Design review of a minibinder against a Bacteroidota GNAT-family acetyltransferase

Target sequence: MNTREFNVQHTSETEWEEIIGLFDLAMQLDGKNGYKVWNYIDEDGLRNDIRSKKQYKIVQHGDIVCLFSIQYADPHIWKEREQGDALYLHRIVVNPKFKGQKHFEKVLRWAREHAQESGFKFIRMDTWADNDRIINYYKSFGFDFIGNHTTGSEAELPIQNRNLKVALLQLPLTAT

Starting binder, 64 residues: MDEIYRRLLDPDMDDLEFARLLRRYKAEAREAGADEGLDSIAQYLIYHHYYGPRGSRYYYNFRF

The site lay mainly on target loops. The binder's second helix rested against target Lys54, Tyr72 and the stretch from Ser118 to Phe120, while its third helix followed the target from Ala73 to Gln83. The binder's C-terminal tail reached toward target Trp38, Arg91 and Asp126. All structures and binding effects described here were computed, and none has been tested experimentally. Each mutant was compared with the template, the best design up to that point.

The first mutation, Asp39→Ala, replaced a third-helix residue that packed against target Gln83. Predicted binding was essentially unchanged, and the template stayed. Alanine only grazed Gln83, suggesting that the aspartate's contact had contributed little.

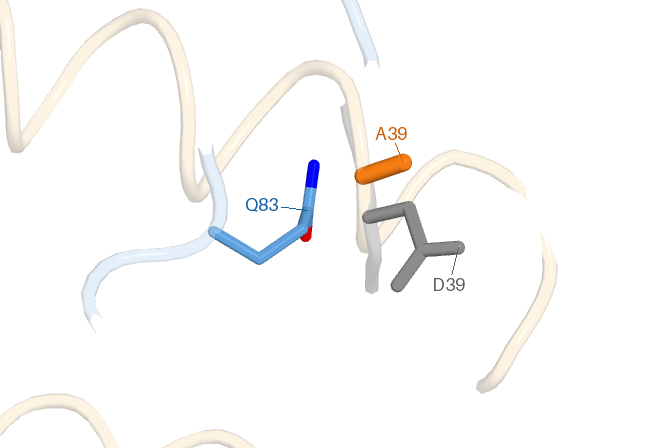
Asp39→Ala beside target Gln83, with the old side chain in gray, the new one in orange and target residues in blue. Dashes in these pictures mark polar contacts in a single prediction; the text counts only contacts that most of the models share.

Arg57→Gln altered a tail residue that had only brushed target Asn48. This mutant was a better predicted binder and became the template. Gln57 packed on target Gln71 and hydrogen-bonded to the backbone of Tyr72 and Ala73, while binder Tyr50 gained contact with Tyr72. Some packing elsewhere was lost, but anchoring a flexible tail to the target backbone may have outweighed it.

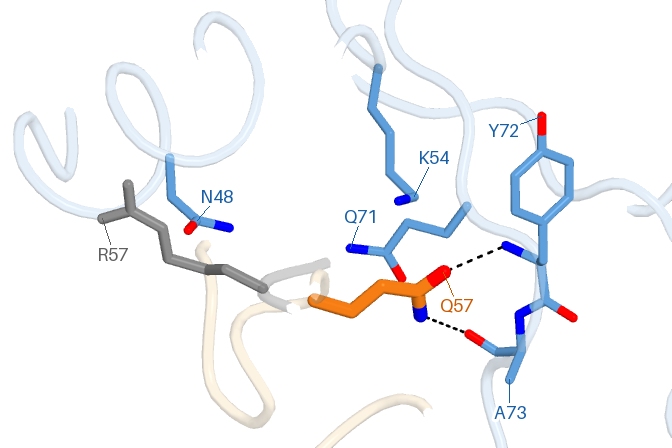
Arg57→Gln near target Asn48, Gln71, Tyr72 and Ala73, with the old binder laid onto the new pose.

Lys26→Glu reversed the charge of a second-helix residue that hydrogen-bonded to the backbone of target Gln83. The mutant was predicted to bind more weakly and was dropped. Glu26 scarcely reached Gln83. A carboxylate cannot donate a hydrogen bond to a backbone carbonyl, and nearby target Asp85 probably made a negative charge less welcome still.

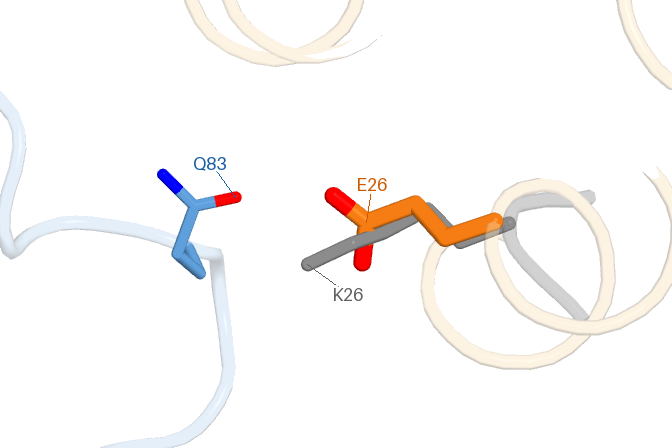
Lys26→Glu beside target Gln83.

Arg23→Ile + Phe62→Leu + Arg63→Lys changed the second helix and the tail together. Arg23 had hydrogen-bonded to the backbone of target Ser118 and packed on Gly119. Phe62 had lain among target Phe23, Trp38, Ile41, Asp42 and Arg91, and Arg63 had formed salt bridges with target Asp74 and Asp126. The combination was expected to be a stronger binder, and all three mutations entered the template. Ile23 packed on target Gly119 and Phe120, and binder Leu16 and Ala19 gained contact with target His114 and Tyr72, respectively. Leu62 merely skimmed target Asn161, and Lys63 rested on target His90. Better nonpolar seating of the helix may have offset the tail's losses, although no mutation could be credited individually.

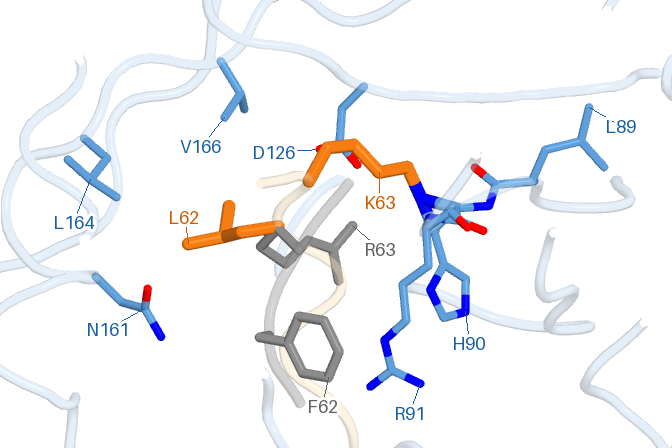
Arg63→Lys and Phe62→Leu near target His90, Arg91, Asp126 and Asn161.

Leu16→Phe enlarged a second-helix side chain lying against target Tyr72 and His114. The result was a poorer predicted binder, so leucine stayed. Phe16 kept both partners and also reached target Ser118, but binder Arg20 lost its hydrogen bond to that serine. The ring may have crowded out a useful polar interaction.

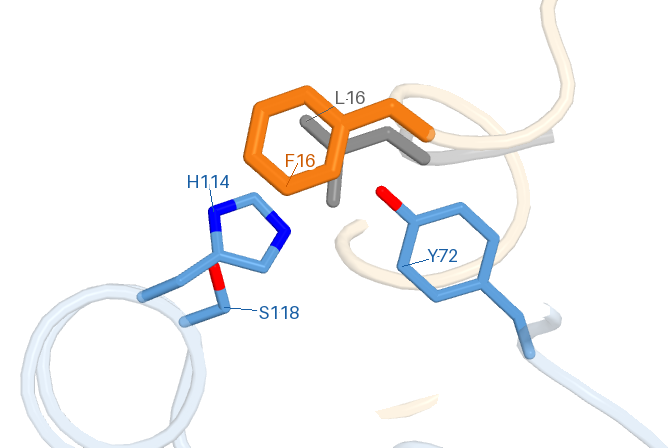
Leu16→Phe among target Tyr72, His114 and Ser118.

Tyr50→Phe + Tyr59→Phe removed the hydroxyls from a third-helix residue touching target Ala73 and a tail residue touching target Gln71. Predicted binding weakened, and neither mutation was kept. Phe50 packed on target Tyr72 and Ala73, Phe59 moved to Ala73 and Pro75, and binder Ala19 lost Tyr72. Neither tyrosine had shown a hydrogen bond to the target, so the contacts offered no clear explanation.

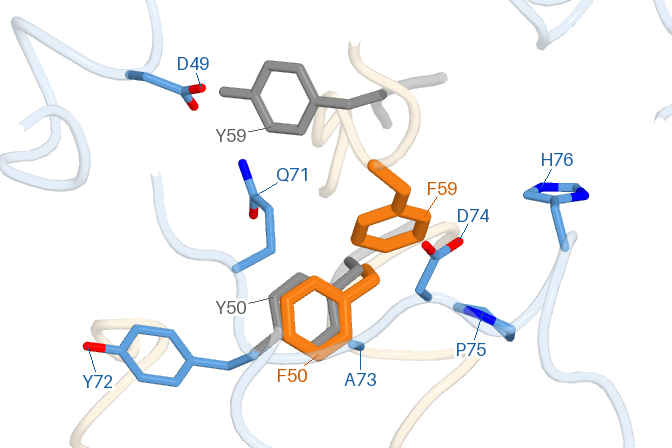
Tyr59→Phe and Tyr50→Phe near target Gln71, Tyr72, Ala73 and Pro75.

In Leu16→Ile + Lys63→Arg, the outgoing leucine had packed on target Tyr72 and His114, and the lysine on target His90. This pair was expected to be a weaker binder and was set aside. The pose shifted, though Ile16 retained both partners. Arg63 formed a salt bridge with target Asp49 and a backbone hydrogen bond to His90, but sat close to positively charged target Arg91. Either that repulsion or a poorer helical fit of the β-branched isoleucine could have been responsible.

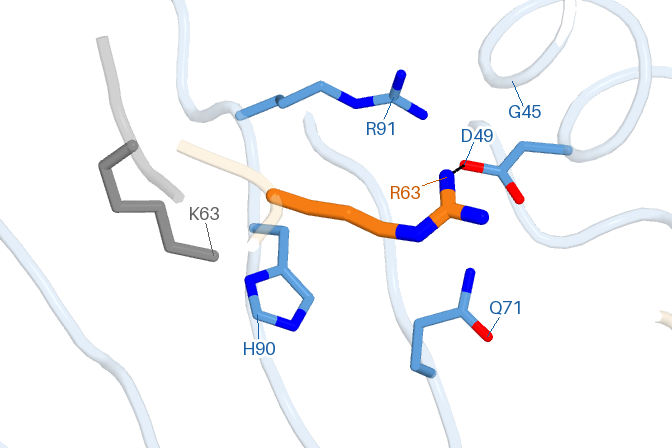
Lys63→Arg near target Asp49, His90 and Arg91, with the old binder laid onto the new pose.

Asp39→Gly + Leu62→Asn + Lys63→Arg replaced residues that respectively packed on target Gln83, skimmed Asn161 and rested on His90. The mutant was predicted to bind about as well as the template, which was retained. The pose moved, and all three new residues made only glancing contacts, Arg63 now near target Arg91 and Asp126. These positions apparently carried little of the template's interface.

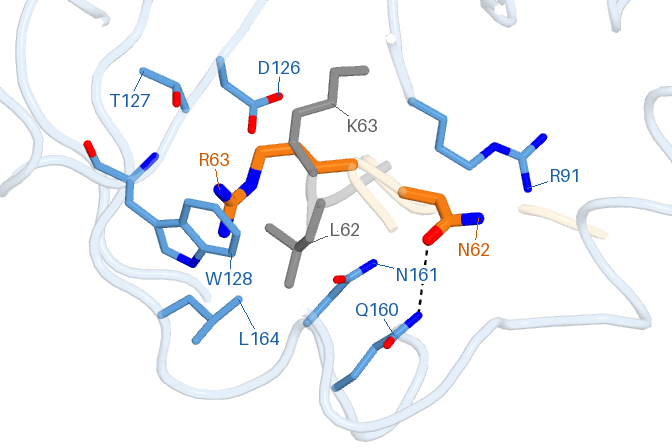
Lys63→Arg and Leu62→Asn near target Arg91, Asp126, Trp128 and Asn161.

Arg20→Asp + Ile46→Val + Lys63→Ser shortened three side chains. Arg20, on the second helix, had packed on and hydrogen-bonded to target Ser118. Ile46, on the third, had packed on target Glu82 and Gln83, and Lys63 on target His90. Predicted binding fell sharply, and the mutant was discarded. Asp20 hardly reached Ser118, Val46 kept only Glu82, and Ser63 just brushed target Pro158. The lost serine bond and a new negative charge near target Glu117 were plausible causes, though the three effects could not be separated.

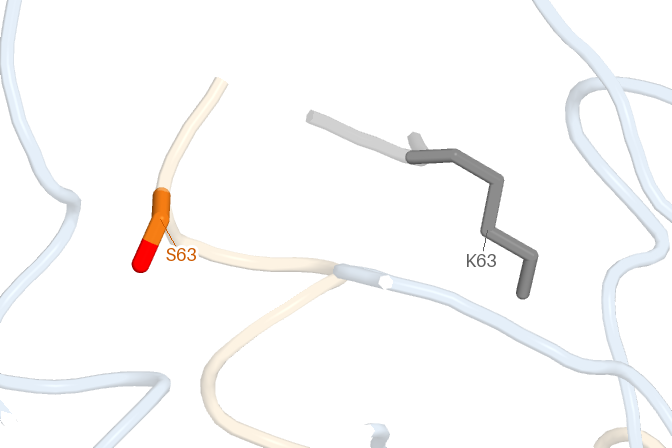
Lys63→Ser, with the old binder laid onto the new pose and no target residue close enough to be drawn.

Ile46→Leu + Tyr50→Phe + Tyr58→Phe involved the isoleucine on target Glu82 and Gln83, the tyrosine on target Ala73, and a tail tyrosine with no steady partner. It was a poorer predicted binder, leaving the template in place. In a shifted pose, Leu46 traded Gln83 for Ala73, Phe50 added target Tyr72, and Phe58 remained unengaged. The reshaped packing may have seated the third helix less well. Tyr50→Phe had now appeared in two setbacks, but never alone.

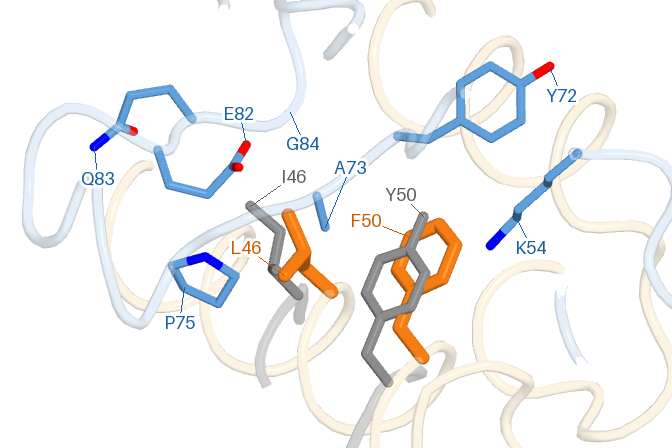
Ile46→Leu and Tyr50→Phe near target Tyr72, Ala73, Glu82 and Gln83.

Gln43→Tyr + Tyr60→Trp changed a third-helix glutamine that hydrogen-bonded to the backbone of target Lys79 and Glu82, and a tail tyrosine that packed on target Leu157. The mutant was predicted to bind more weakly and was not carried forward. Tyr43 leaned on target Pro75 without either bond, while Trp60 only grazed Leu157 and its surroundings. Added aromatic bulk seemed a poor substitute for an amide suited to the loop's backbone.

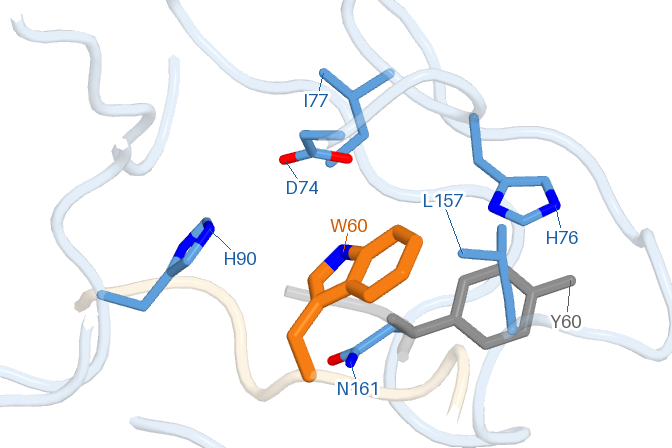
Tyr60→Trp near target His76, Leu157 and Asn161.

Leu16→Met + Gln43→Trp + Phe64→Val revisited the leucine on target Tyr72 and His114 and the glutamine bonded to target Lys79 and Glu82. It also shrank the terminal phenylalanine, which had packed on target Phe23, Met27, Arg91 and Val93. A weaker binder was expected, and the template stood. The pose shifted, Met16 lost His114, and Val64 found no steady partner. Trp43 packed on target Pro75 and Lys79 but hydrogen-bonded only to Glu82. Each position gave something up, so any could have contributed.

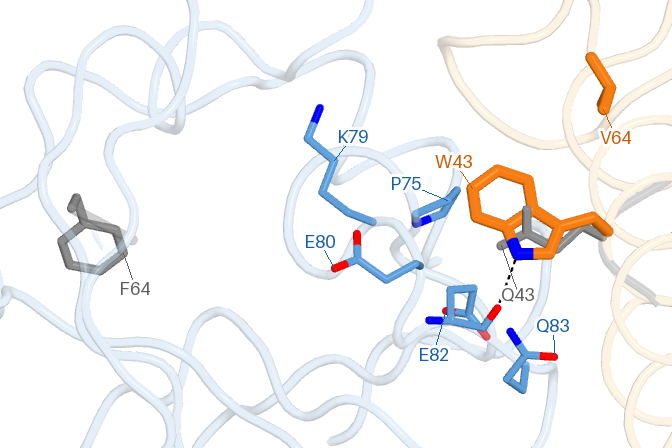
Phe64→Val and Gln43→Trp, with target Pro75, Lys79 and Glu82 drawn and the old binder laid onto the new pose.

Arg20→Leu altered only the arginine that packed on and hydrogen-bonded to target Ser118. This mutant was a far poorer predicted binder and was rejected. Leucine still touched Ser118 but could not hydrogen-bond to it, and binder Asp15 and Ile23 lost their packing on target Lys54 and Gly119, respectively. Together with the aspartate result, this suggested that a long, positively charged hydrogen-bond donor helped to position the whole helix.

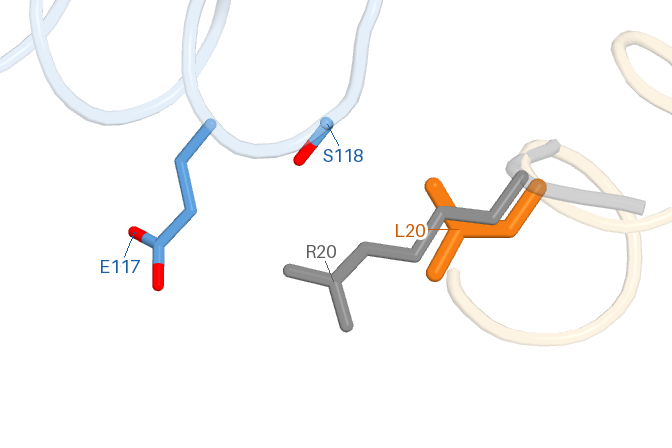
Arg20→Leu beside target Glu117 and Ser118.

Ile23→Gln + Leu62→Phe replaced the isoleucine on target Gly119 and Phe120 and the leucine that skimmed target Asn161. The pair was predicted to bind much more weakly, so both original residues stayed. Gln23 turned toward target Asp85 and hydrogen-bonded to the backbone of Gly84, while binder Leu16 lost target His114 and Ala19 lost target Tyr72. Phe62 did not recover its earlier packing. The helix contacts that had arrived with Ile23 thus disappeared with it, which pointed to position 23 without isolating it.

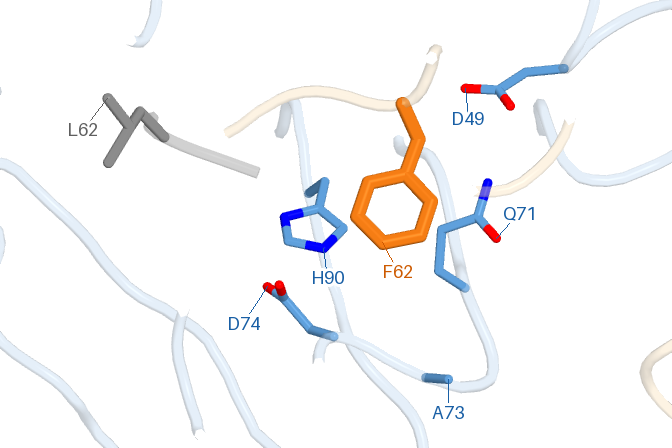
Leu62→Phe near target Asp49, Gln71, Asp74 and His90, with the old binder laid onto the new pose.

Asp39→Ser + Ala42→Val changed two third-helix residues facing target Gln83, which the aspartate packed against and the alanine only brushed. Predicted to bind more tightly, this mutant became the template. Ser39 hydrogen-bonded to Gln83, Val42 packed against it, and binder Lys26 gained a salt bridge with target Asp85, although binder Ile46 lost Gln83. Removing the aspartate had made no difference earlier, so the gain probably came from the new bond, the valine's added surface or both.

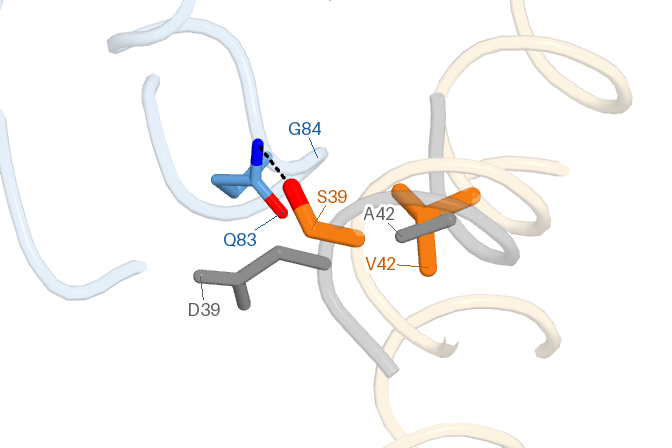
Asp39→Ser and Ala42→Val beside target Gln83 and Gly84.

Ala32→Arg + Gly37→Asn + Gln57→Arg changed two residues without steady target contacts, in the second helix and the following loop, plus the glutamine that packed on target Gln71 and bonded to the backbone of Ala73. Predicted binding held about level, and the template was kept. Arg32 and Asn37 stayed unengaged, while Arg57 reproduced the glutamine's contacts. Glutamine's earlier advantage therefore seemed to depend on the surrounding sequence or pose.

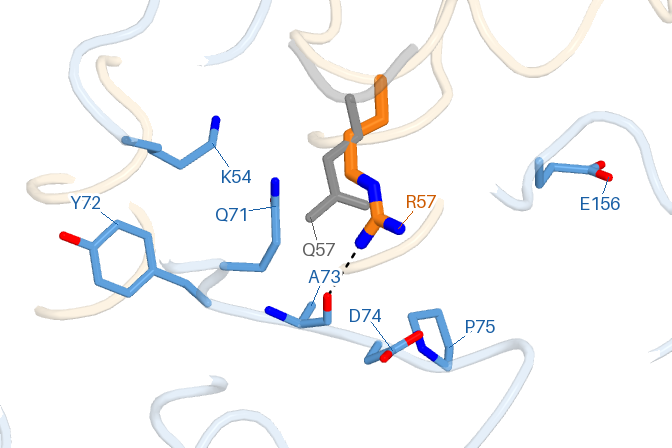
Gln57→Arg near target Gln71, Tyr72 and Ala73.

The best design overall carried Arg23→Ile + Asp39→Ser + Ala42→Val + Arg57→Gln + Phe62→Leu + Arg63→Lys. It was a far better predicted binder than the starting design, with a confidently modeled interface.

Final sequence: MDEIYRRLLDPDMDDLEFARLLIRYKAEAREAGADEGLSSIVQYLIYHHYYGPRGSQYYYNLKF

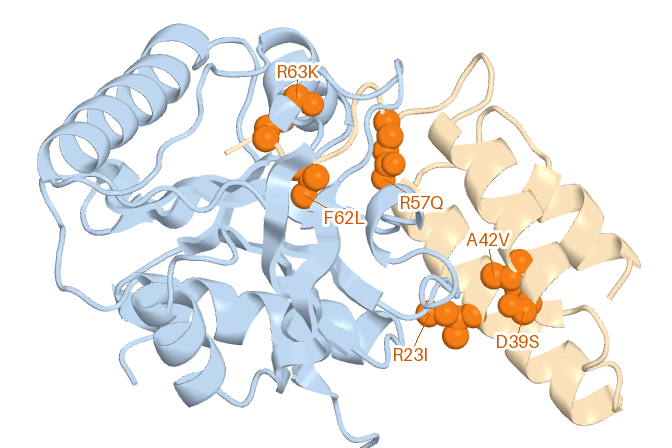
The final complex, with the target in pale blue, the binder in pale orange and side chains that differ from the start as orange spheres.

On the binder's second helix, the predictions favored leucine at 16 against target Tyr72 and His114, arginine at 20 to hydrogen-bond with Ser118, and lysine at 26 beside Gln83 and Asp85. Single mutations supported each of these. Combined mutations also favored a nonpolar isoleucine at 23 over target Gly119 and Phe120.

On the third helix, they favored serine at 39 with valine at 42 around target Gln83, glutamine at 43 for the Lys79 and Glu82 backbone, isoleucine at 46 on Glu82, and tyrosine at 50 against Tyr72 and Ala73, all judged from combinations. In the tail, position 57 suited a long side chain able to hydrogen-bond with the backbone of target Ala73, whereas 62 and 63 changed partners readily and gave little firm guidance. The predictions argued against acidic residues at 20 or 26, a purely nonpolar side chain at 20, aromatic bulk at 16 and, less certainly, aromatics at 43 or a polar replacement for Ile23.